# Nanobody replacements at the surface of a Bacteroidota 3'-5' exonuclease

The target is a 3'-5' exonuclease from Bacteroidota, possibly one domain of a larger protein. The site is a largely hydrophobic surface of strands, helices and loops, bordered by polar residues.

Target sequence: MTYPETISKEELAQLPKAVYTGKIIVVRDEETLDEWLPLLQKSPIIGFDTETKPNFKKGEVNGIALLQLATSDIALLIKVKELGLPRKLLNFLQNPNFIKVGAAIHDDIKSLKKIRRFTPEGFIDLQSIVPEHGITSVSVRKMAGIVLRVKVSKSQQLSNWDLPDLSEAQQQYAAIDAWACQQIYIKLLKSKIPQ

Starting nanobody (VHH): QVQLQESGGGSVQPGGSLTLSCAASGYTRNVYFMGWFRQAPGKENEGVAAIFLRNGVATYADSVKGRFTISRDNAKDTVYLRMNSLKPEDTAIYYCASIELGKGKFSHKRYWGQGTQVTVSS

Predicted starting complex, target first:
């Protein structure tokens, strides 16, 4: 399968909206993590993203509020300001047998390391993958439109991710961003004979 | 570096069976995926079947589900594609592929075999 290099805003607007239909779990403590992380680990490929409260004031610096790990069945929305990065989660992030896929993940990983140091293993950045398929559009929304033929919303991008309770819209948005990265990568793995 | 050698292609009648094999050399712990692609004349390639090496999970294209089975022999570093109930539409060059985690910049590296011809003729 060959893909277009780019996609216009008009074409994106006409695509069906992405909806996450798996189970969304907000993780605030180690008990919840221990319960649900093993079910996520049934997949060898997991979508990865983070969310940070936007800096609305000059000089404001916000750390990562949310770490998202998603498959088609389960999305874990991990409130890292409450939970930190406990050993089980660090072990997962350091395990190359579980492929974590995101877009533009260098800064995300750097920011996670500020919470607790670890050696990231098994991470894939879609921005490093899509050029081999002739795609030059590197935003998640454009890549999802090109590869998955769905519209991923921006509606919650600038919302307050530091709030104690995430709205249903925030939960959908965060789950979709991570899950879309997983689905894009899986589809690209099936599509091209390189060279 | 990973090198892949396919074998087992050939000609069969419709309804027949073939087993393709893909022997890997230079295999590292960073290879996490092996699979089969095919390209029929005048058509785009398509993924046929894949197996994730860590946990043995297999996936299949809809067109081959129930007819094809991918498996792995860890002792021989070999992946097999058992193809049953072959149809003329299965005629293609079949390529083995593997994916290794890339070094730096969170990338991957793909490796391909030379391909093996499968012909299903009436």
């Amino acid at each position: 399968m060959t893909y277009p290099e780019t996609i216009s805003k008009e074409e994106l607007a006409q695509l069906p909206k992405a909806v996450y239909t798996g189970k969304i779990i907000v993780v605030r403590d180690e008990e919840t993590l221990d319960e649900w992380l093993p079910l996520l680990q049934k997949s060898p490929i997991i979508g990865f993203d983070t969310e940070t409260k936007p800096n609305f004031k000059k000089g404001e610096v916000n750390g990562i509020a949310l770490l998202q790990l998603a498959t088609s069945d389960i999305a874990l929305l991990i409130k890292v300001k409450e939970l930190g990065l406990p050993r089980k989660l660090l072990n997962f992030l350091q395990n190359p047998n579980f492929i974590k896929v995101g877009a533009a993940i260098h800064d995300d990983i750097k920011s996670l390391k500020k919470i607790r140091r670890f050696t990231p293993e098994g991470f894939i950045d879609l921005q490093s993958i899509v050029p081999e398929h002739g795609i030059t559009s590197v935003s998640v929304r454009k890549m999802a439109g090109i590869v998955l033929r769905v519209k991923v919303s921006k509606s919650q991008q600038l919302s307050n991710w530091d709030l104690p309770d995430l709205s249903e819209a925030q939960q959908q948005y965060a789950a979709i961003d991570a899950w879309a990265c997983q689905q894009i990568y899986i589809k690209l793995l099936k599509s091209k004979i390189p060279q | 570096q990973v090198q892949l050698q396919e074998s087992g292609g050939g000609s069969v009648q419709p309804g027949g069976s073939l087993t393709l094999s893909c022997a890997a050399s230079g295999y590292t712990r960073n290879v996490y995926f092996m699979g089969w692609f095919r390209q029929a004349p005048g058509k785009e390639n398509e993924g046929v079947a894949a197996i994730f090496l860590r946990n043995g999970v297999a996936t299949y294209a809809d067109s081959v589900k129930g007819r094809f089975t991918i498996s792995r022999d860890n002792a021989k570093d070999t992946v097999y594609l058992r193809m049953n109930s072959l149809k003329p539409e299965d005629t293609a060059i079949y390529y083995c592929a593997s994916i290794e985690l890339g070094k730096g910049k969170f990338s991957h590296k793909r490796y391909w075999g030379q391909g093996t011809q499968v012909t299903v003729s009436s």

All structures and binding effects here are computed, and none has been tested experimentally. Numbering runs sequentially along each chain, without an antibody scheme. Residues belong to the binder unless marked as the target's. Each trial modifies the parent sequence, meaning the best design so far, and is compared with it.

## Trial 1: Y to G at position 32, F to W at position 33

In CDR1, Y32 touches target I99 and hydrogen-bonds to target Y185, while F33 rests on target L189. The pair of replacements is predicted to weaken binding greatly. G32 makes no stable contact, and W33 shifts to target P44, I45 and I99. Removing one ring and enlarging its neighbor may reseat the loop.

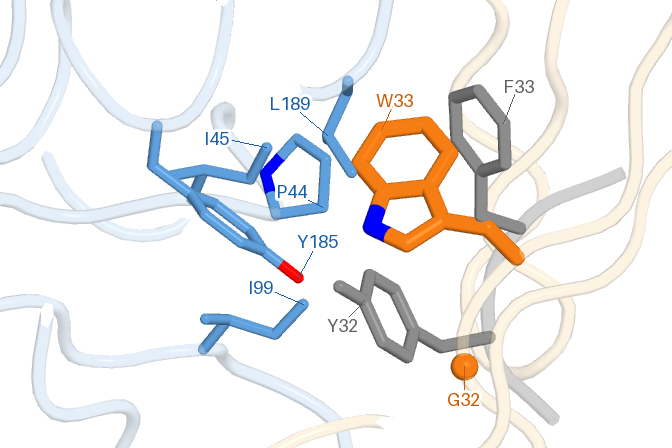
Y to G at position 32 and F to W at position 33, with old side chains gray, new ones orange, and target I99, Y185 and L189 blue. These views use one predicted model apiece and draw its polar contacts as dashes; only those that persist from model to model count as bonds in the text.

## Trial 2: Y to F at position 32, R to G at position 54

Y32 contacts target I99 and Y185, and R54 in CDR2 leans on target N97. Predicted affinity increases, and both replacements enter the parent sequence. F32 loses the hydrogen bond but nestles among target I99, I124 and Y185. G54 only grazes target N97, while V57 reaches target P44. The hydrophobic patch may prefer a ring without a hydroxyl, though either replacement could be responsible.

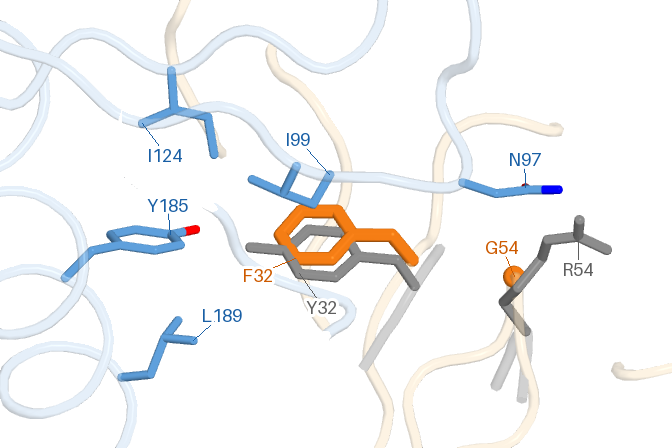
Y to F at position 32 and R to G at position 54, with target N97, I99 and Y185.

## Trial 3: V to T at position 57, S to G at position 107

V57 touches target P44, and S107 in CDR3 skims target I124, S128 and I129. Predicted affinity is essentially unchanged, so the parent sequence stays. Contacts also persist, probably because threonine matches valine's shape and the serine contributes little.

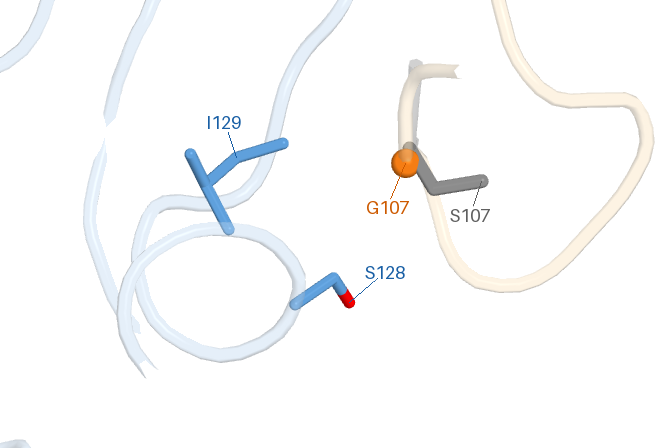
S to G at position 107, beside target S128 and I129.

## Trial 4: V to I at position 31, F to W at 33, F to Y at 106, S to G at 107

V31 has no stable partner, S107 is peripheral, and F33 meets target L189. In CDR3, F106 sits in a pocket of target I105, H106, I109, F123, I124 and D125, bonding backbone to backbone with the last.

The set is expected neither to help nor to hurt and is not kept. Y106 retains most pocket contacts, W33 eases off target L189, and I31 and G107 add nothing. R110 gains target I193. The pocket apparently tolerates tyrosine.

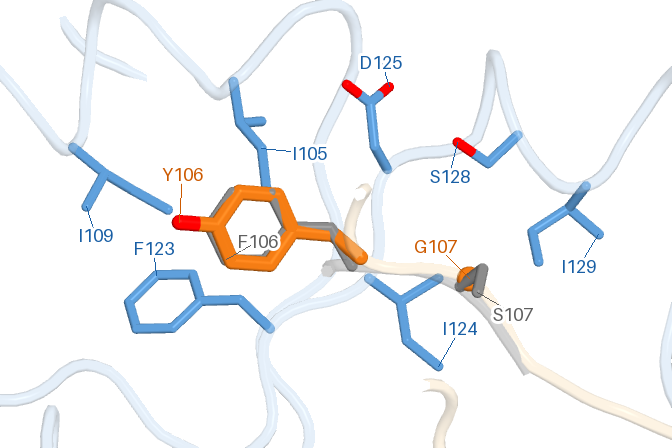
F to Y at position 106 and S to G at position 107, with target I105, F123 and S128.

## Trial 5: F to V at position 33, H to K at position 108

F33 touches target L189. H108 in CDR3 lies against target I129 and Y185 and hydrogen-bonds to target E132 and Y185. This variant is expected to be a much weaker binder. It cannot be placed reliably on the target, so its contacts are unknown. Lysine may lack histidine's fit, or valine the ring's reach.

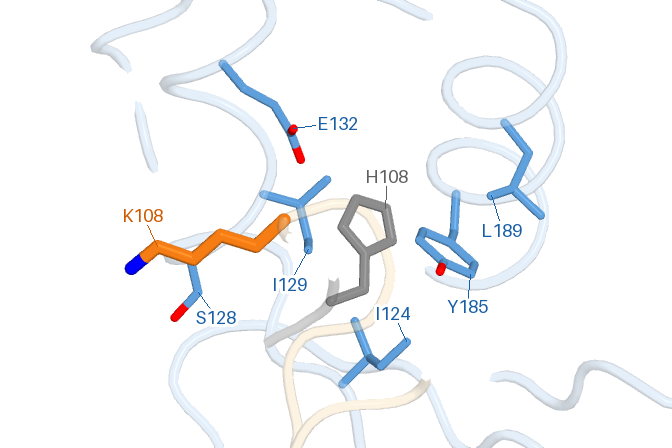
H to K at position 108, overlaid on the parent's pose, with target I129, E132 and Y185.

## Trial 6: F to L at position 32, V to L at 57, F to I at 106, R to K at 110

F32 touches target I99, I124 and Y185, V57 meets target P44, and F106 fills the pocket. R110 in CDR3 hydrogen-bonds to the backbone of target L188 and L189.

Predicted affinity decreases sharply. L57 still meets target P44, but L32 keeps only target I99, I106 keeps only target I105 and its backbone bond, and K110 disengages. These losses probably add up.

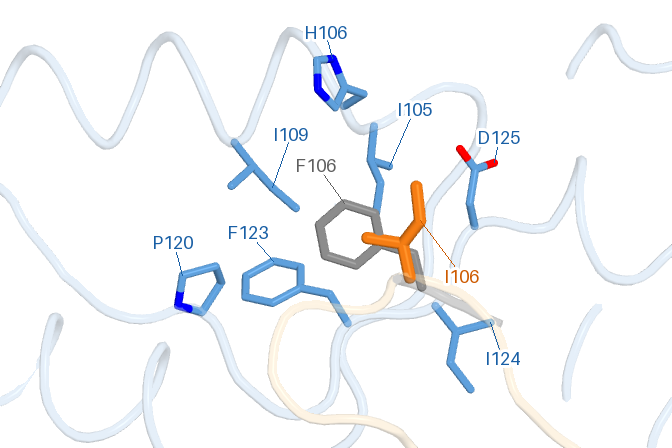
F to I at position 106, with target I105, I109 and F123.

## Trial 7: G to D at position 54, R to G at position 110

G54 grazes target N97, and R110 bonds to the target backbone. Together the replacements are expected to hurt substantially. D54 contacts target N97, but G110 holds nothing and framework W112 loses target K192. Arginine may be needed to reach the carbonyls at the target helix's end, although the added negative charge could also matter.

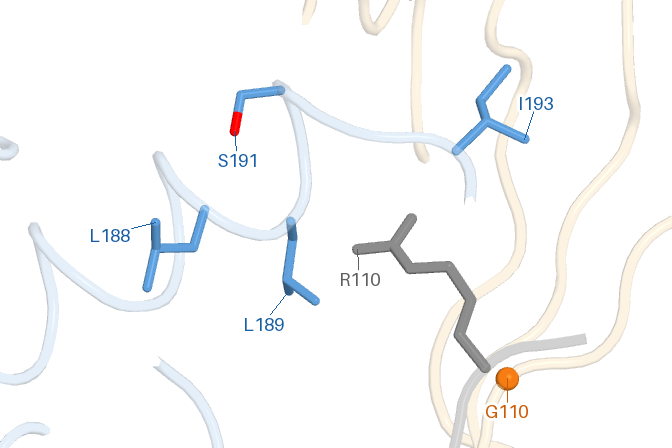
R to G at position 110, with target L188 and L189.

## Trial 8: F to I at position 52, F to V at position 106

F52 in CDR2 spans target P44, I45 and L189, while F106 occupies the pocket. A large decrease in affinity is predicted. I52 reaches only target P44. V106 gains a backbone bond to target S128 but loses target H106 and I109, and F32 slips off target I124 and Y185. Smaller branched side chains seem unable to cover the rings' area.

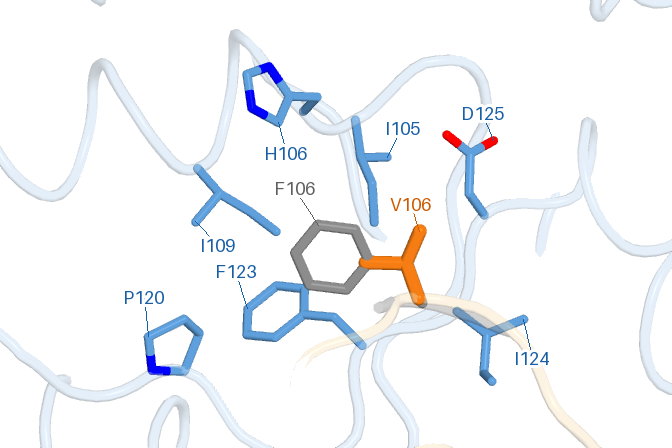
F to V at position 106, with target H106, I109 and F123.

## Trial 9: F to L at positions 32, 33 and 106, F to R at position 52

These rings cover the hydrophobic surface around target P44, I99 and L189, plus the pocket. Replacing them is predicted to weaken binding severely. L32 loses target I124 and Y185, L33 trades target L189 for P44, and L106 fills less of the pocket. R52 touches target P44, N97 and F98 and bonds to the backbone of target Q41. New rim contacts apparently cannot offset lost central packing.

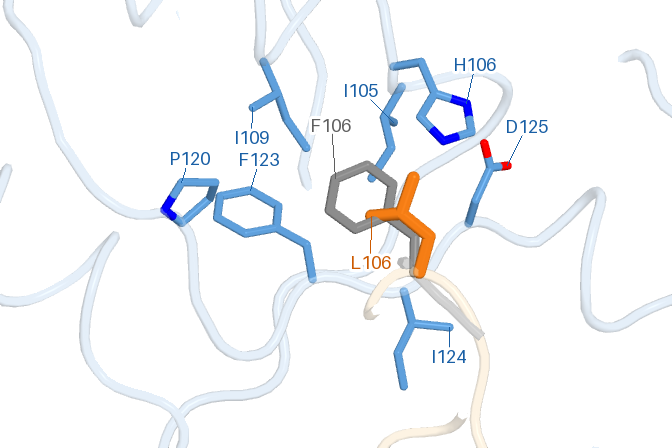
F to L at position 106, with target I105, F123 and D125.

## Trial 10: F to E at position 52, N to M at 55, L to T at 101, F to L at 106

F52 spans target P44, I45 and L189, and N55 skims target Q41 through P44. L101 in CDR3 covers target I99, G122 and I124, while F106 holds the pocket.

A far weaker binder is expected. M55 gains target K42, P44 and F98, but E52 keeps only target P44, T101 only target I99, and L106 only part of the pocket. Polar groups on a hydrophobic surface are one plausible cost.

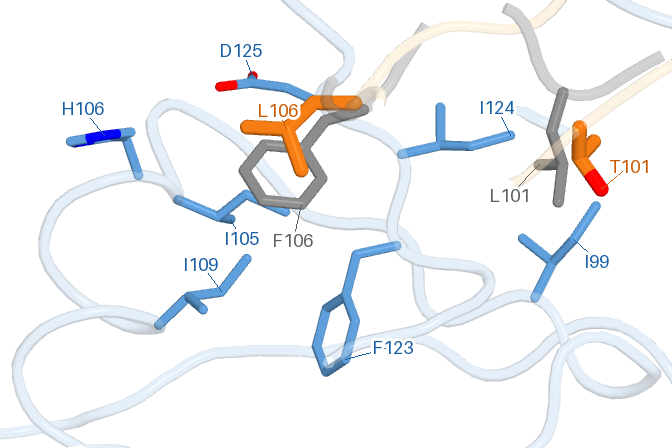
F to L at position 106 and L to T at position 101, with target I99, I105 and I124.

## Trial 11: L to S at position 101, F to Y at position 106

L101 lies on target I99, G122 and I124, and F106 in the pocket. Predicted affinity decreases. Y106 preserves the pocket contacts, whereas S101 has no lasting partner. Since tyrosine is tolerated in trial 4, losing leucine's hydrophobic bulk is the likelier cause.

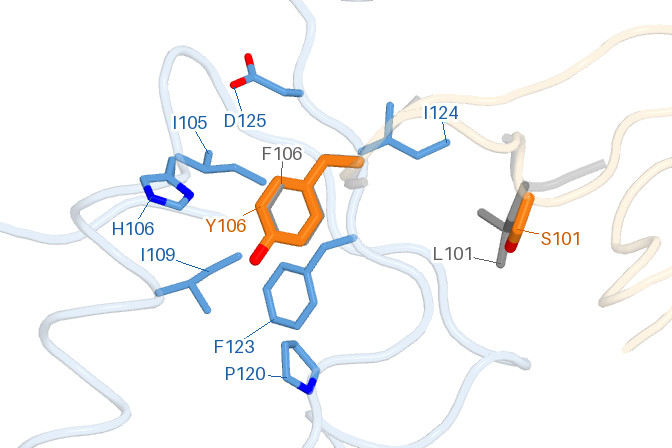
F to Y at position 106 and L to S at position 101, with target F123 and I124.

## Trial 12: F to L at positions 33 and 52, V to T at 57, R to K at 110

F33 and F52 share target L189, F52 and V57 share target P44, and R110 bonds to the target backbone. The combination is expected to hurt greatly. L33 disengages, L52 retains only target P44, and T57 and K110 make glancing contacts. Framework F37 gains target I193, but the lost grip around target L189 probably outweighs this.

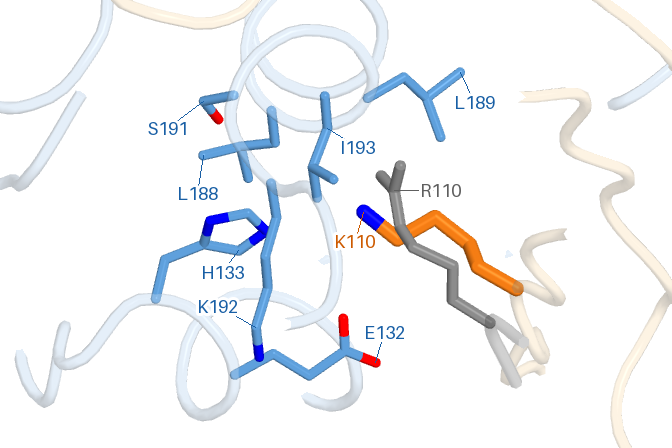
R to K at position 110, with target E132, L188 and L189.

## Trial 13: F to N at position 52, H to Q at position 108

F52 bridges target P44, I45 and L189, and H108 engages target I129, E132 and Y185. Binding is predicted to weaken markedly. N52 bonds to the backbone of target N97 but leaves target I45 and L189. Q108 loses target E132, and F32 loses target I124 and Y185. The amides seem to replace the rings only in part.

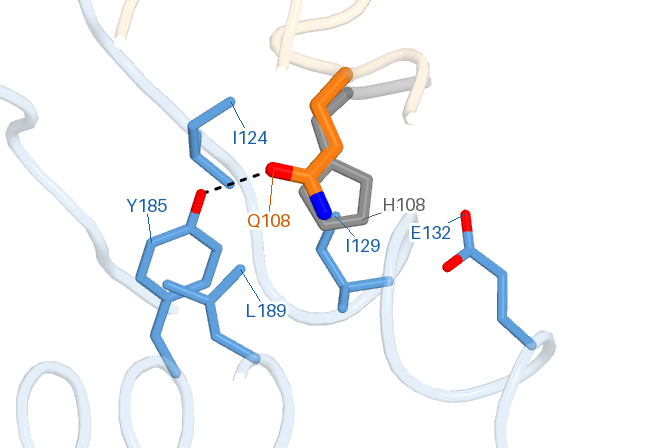
H to Q at position 108, with target I129, E132 and Y185.

## Trial 14: S to G at position 107, R to S at position 110

S107 hardly meets the target, while R110 bonds to the backbone of target L188 and L189. The variant is expected to be a weaker binder. G107 remains peripheral, and S110 merely brushes target Q195. Because G107 is tolerated in trials 3 and 4, the lost arginine bonds are the likely explanation.

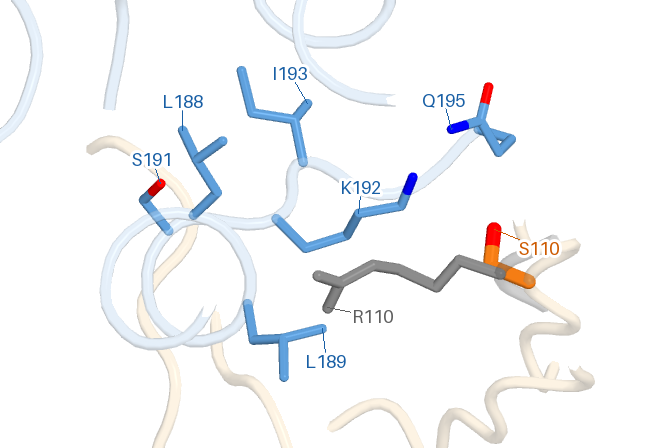
R to S at position 110, with target L188, L189 and Q195.

## Trial 15: N to R at position 30, N to T at 55, V to T at 57, F to Y at 106

N30 in CDR1 has no stable contact, N55 skims target Q41 through P44, V57 touches target P44, and F106 fills the pocket. The replacements are predicted to strengthen binding, and all join the parent sequence.

R30 lies against target P96 and hydrogen-bonds to target N97, while T55 settles on target P44 and F98. T57 and Y106 preserve existing contacts. Extending the rim around an intact center may explain the gain, though no replacement is tested alone.

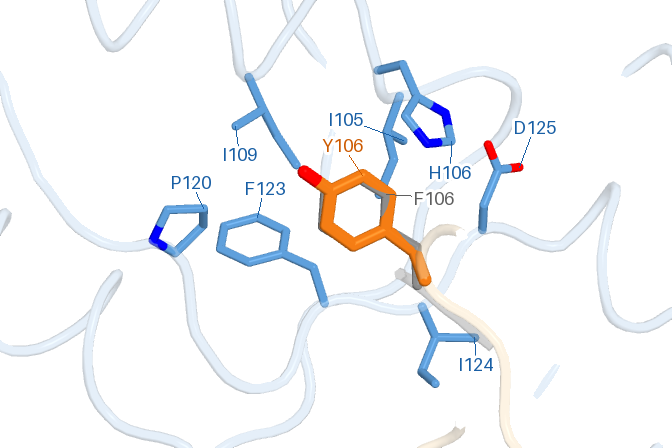
F to Y at position 106, with target I105, H106 and F123.

## Trial 16: F to I at position 32, I to V at 99, Y to G at 106, S to G at 107

F32 now touches target I99 and Y185, and the binder's own I99 meets target L189. Y106 fills the pocket beside the peripheral S107.

Affinity is predicted to decrease. I32 loses target Y185, V99 and G107 only graze the surface, and G106 keeps just its backbone bond. Reduced packing is the probable cause. The contacts do not explain why the loss is milder than in variants with aliphatic residues at position 106.

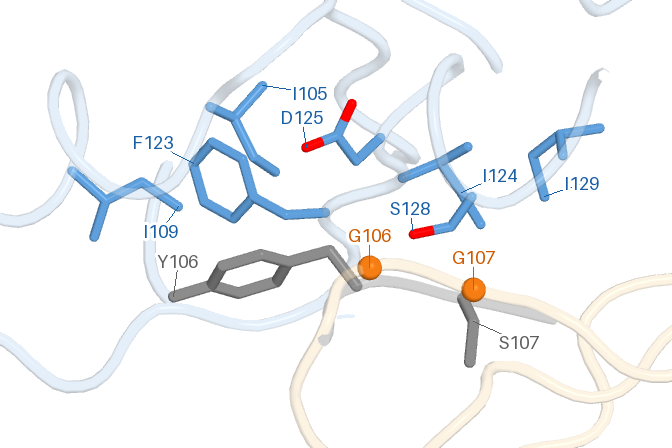
Y to G at position 106 and S to G at position 107, with target I105, F123 and D125.

## Trial 17: F to I at position 32, T to R at position 55

F32 contacts target I99 and Y185, and T55 contacts target P44 and F98. These replacements are expected to hurt. I32 loses target Y185, R55 loses target P44, and Y106 loses target H106. Isoleucine may be too short for its patch, and arginine may fit the rim less closely.

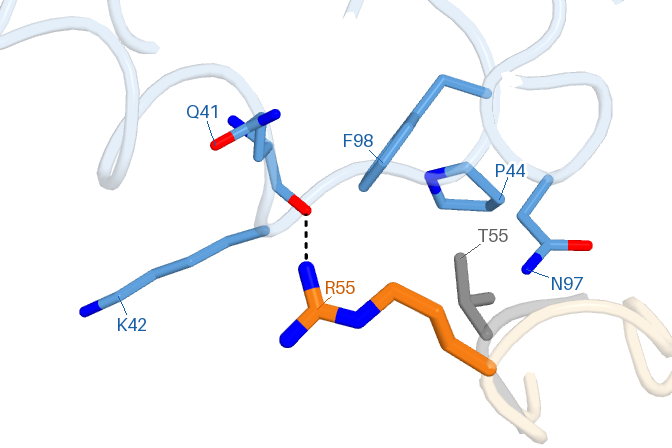
T to R at position 55, with target P44 and F98.

## Trial 18: F to L at position 52, T to M at position 55

F52 spans target P44, I45 and L189, while T55 meets target P44 and F98. Predicted affinity decreases steeply. L52 loses target L189, and M55 keeps threonine's partners while adding target K42. Leucine's shorter reach may matter, but these modest changes do not fully explain so large an effect.

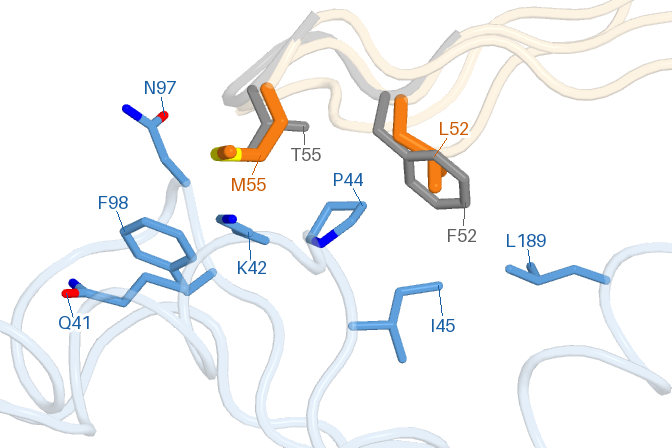
T to M at position 55 and F to L at position 52, with target P44, F98 and L189.

## The final design and what the target wants

The best design comes from trial 15 and is expected to be a stronger binder than the start. It carries R30, F32, G54, T55, T57 and Y106, and its interface is modeled with confidence.

Final sequence: QVQLQESGGGSVQPGGSLTLSCAASGYTRRVFFMGWFRQAPGKENEGVAAIFLGTGTATYADSVKGRFTISRDNAKDTVYLRMNSLKPEDTAIYYCASIELGKGKYSHKRYWGQGTQVTVSS

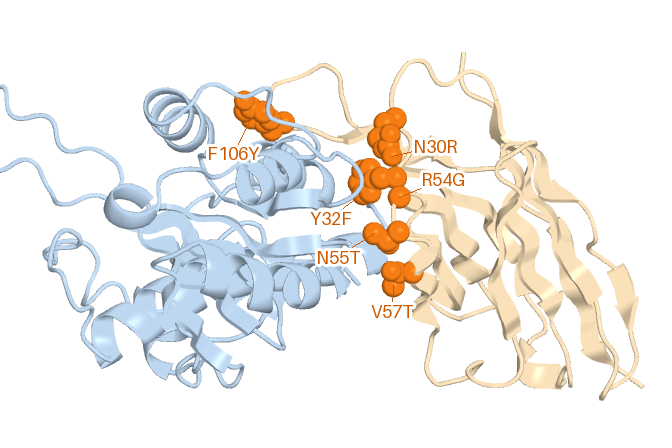
The final complex, with the target pale blue, the binder pale orange, and side chains that differ from the start as orange spheres.

The predictions favor an aromatic center: F32 against target I99 and Y185, F33 on target L189, F52 bridging target P44, I45 and L189, and phenylalanine or tyrosine at position 106 in the pocket beside target F123. Hydrophobic side chains at binder positions 99 and 101 complete this surface.

Around it, they favor H108 bonding to target E132 and Y185, and R110 reaching the target backbone at L189. At the rim, the favored combination includes R30 near target N97 and T55 near target F98. Position 57 accepts valine or threonine, and position 107 serine or glycine.

The predictions disfavor trading the central rings for smaller or polar side chains, making position 101 polar, or shortening R110, even when new contacts appear elsewhere. Because every trial combines replacements, these preferences for single positions remain inferences.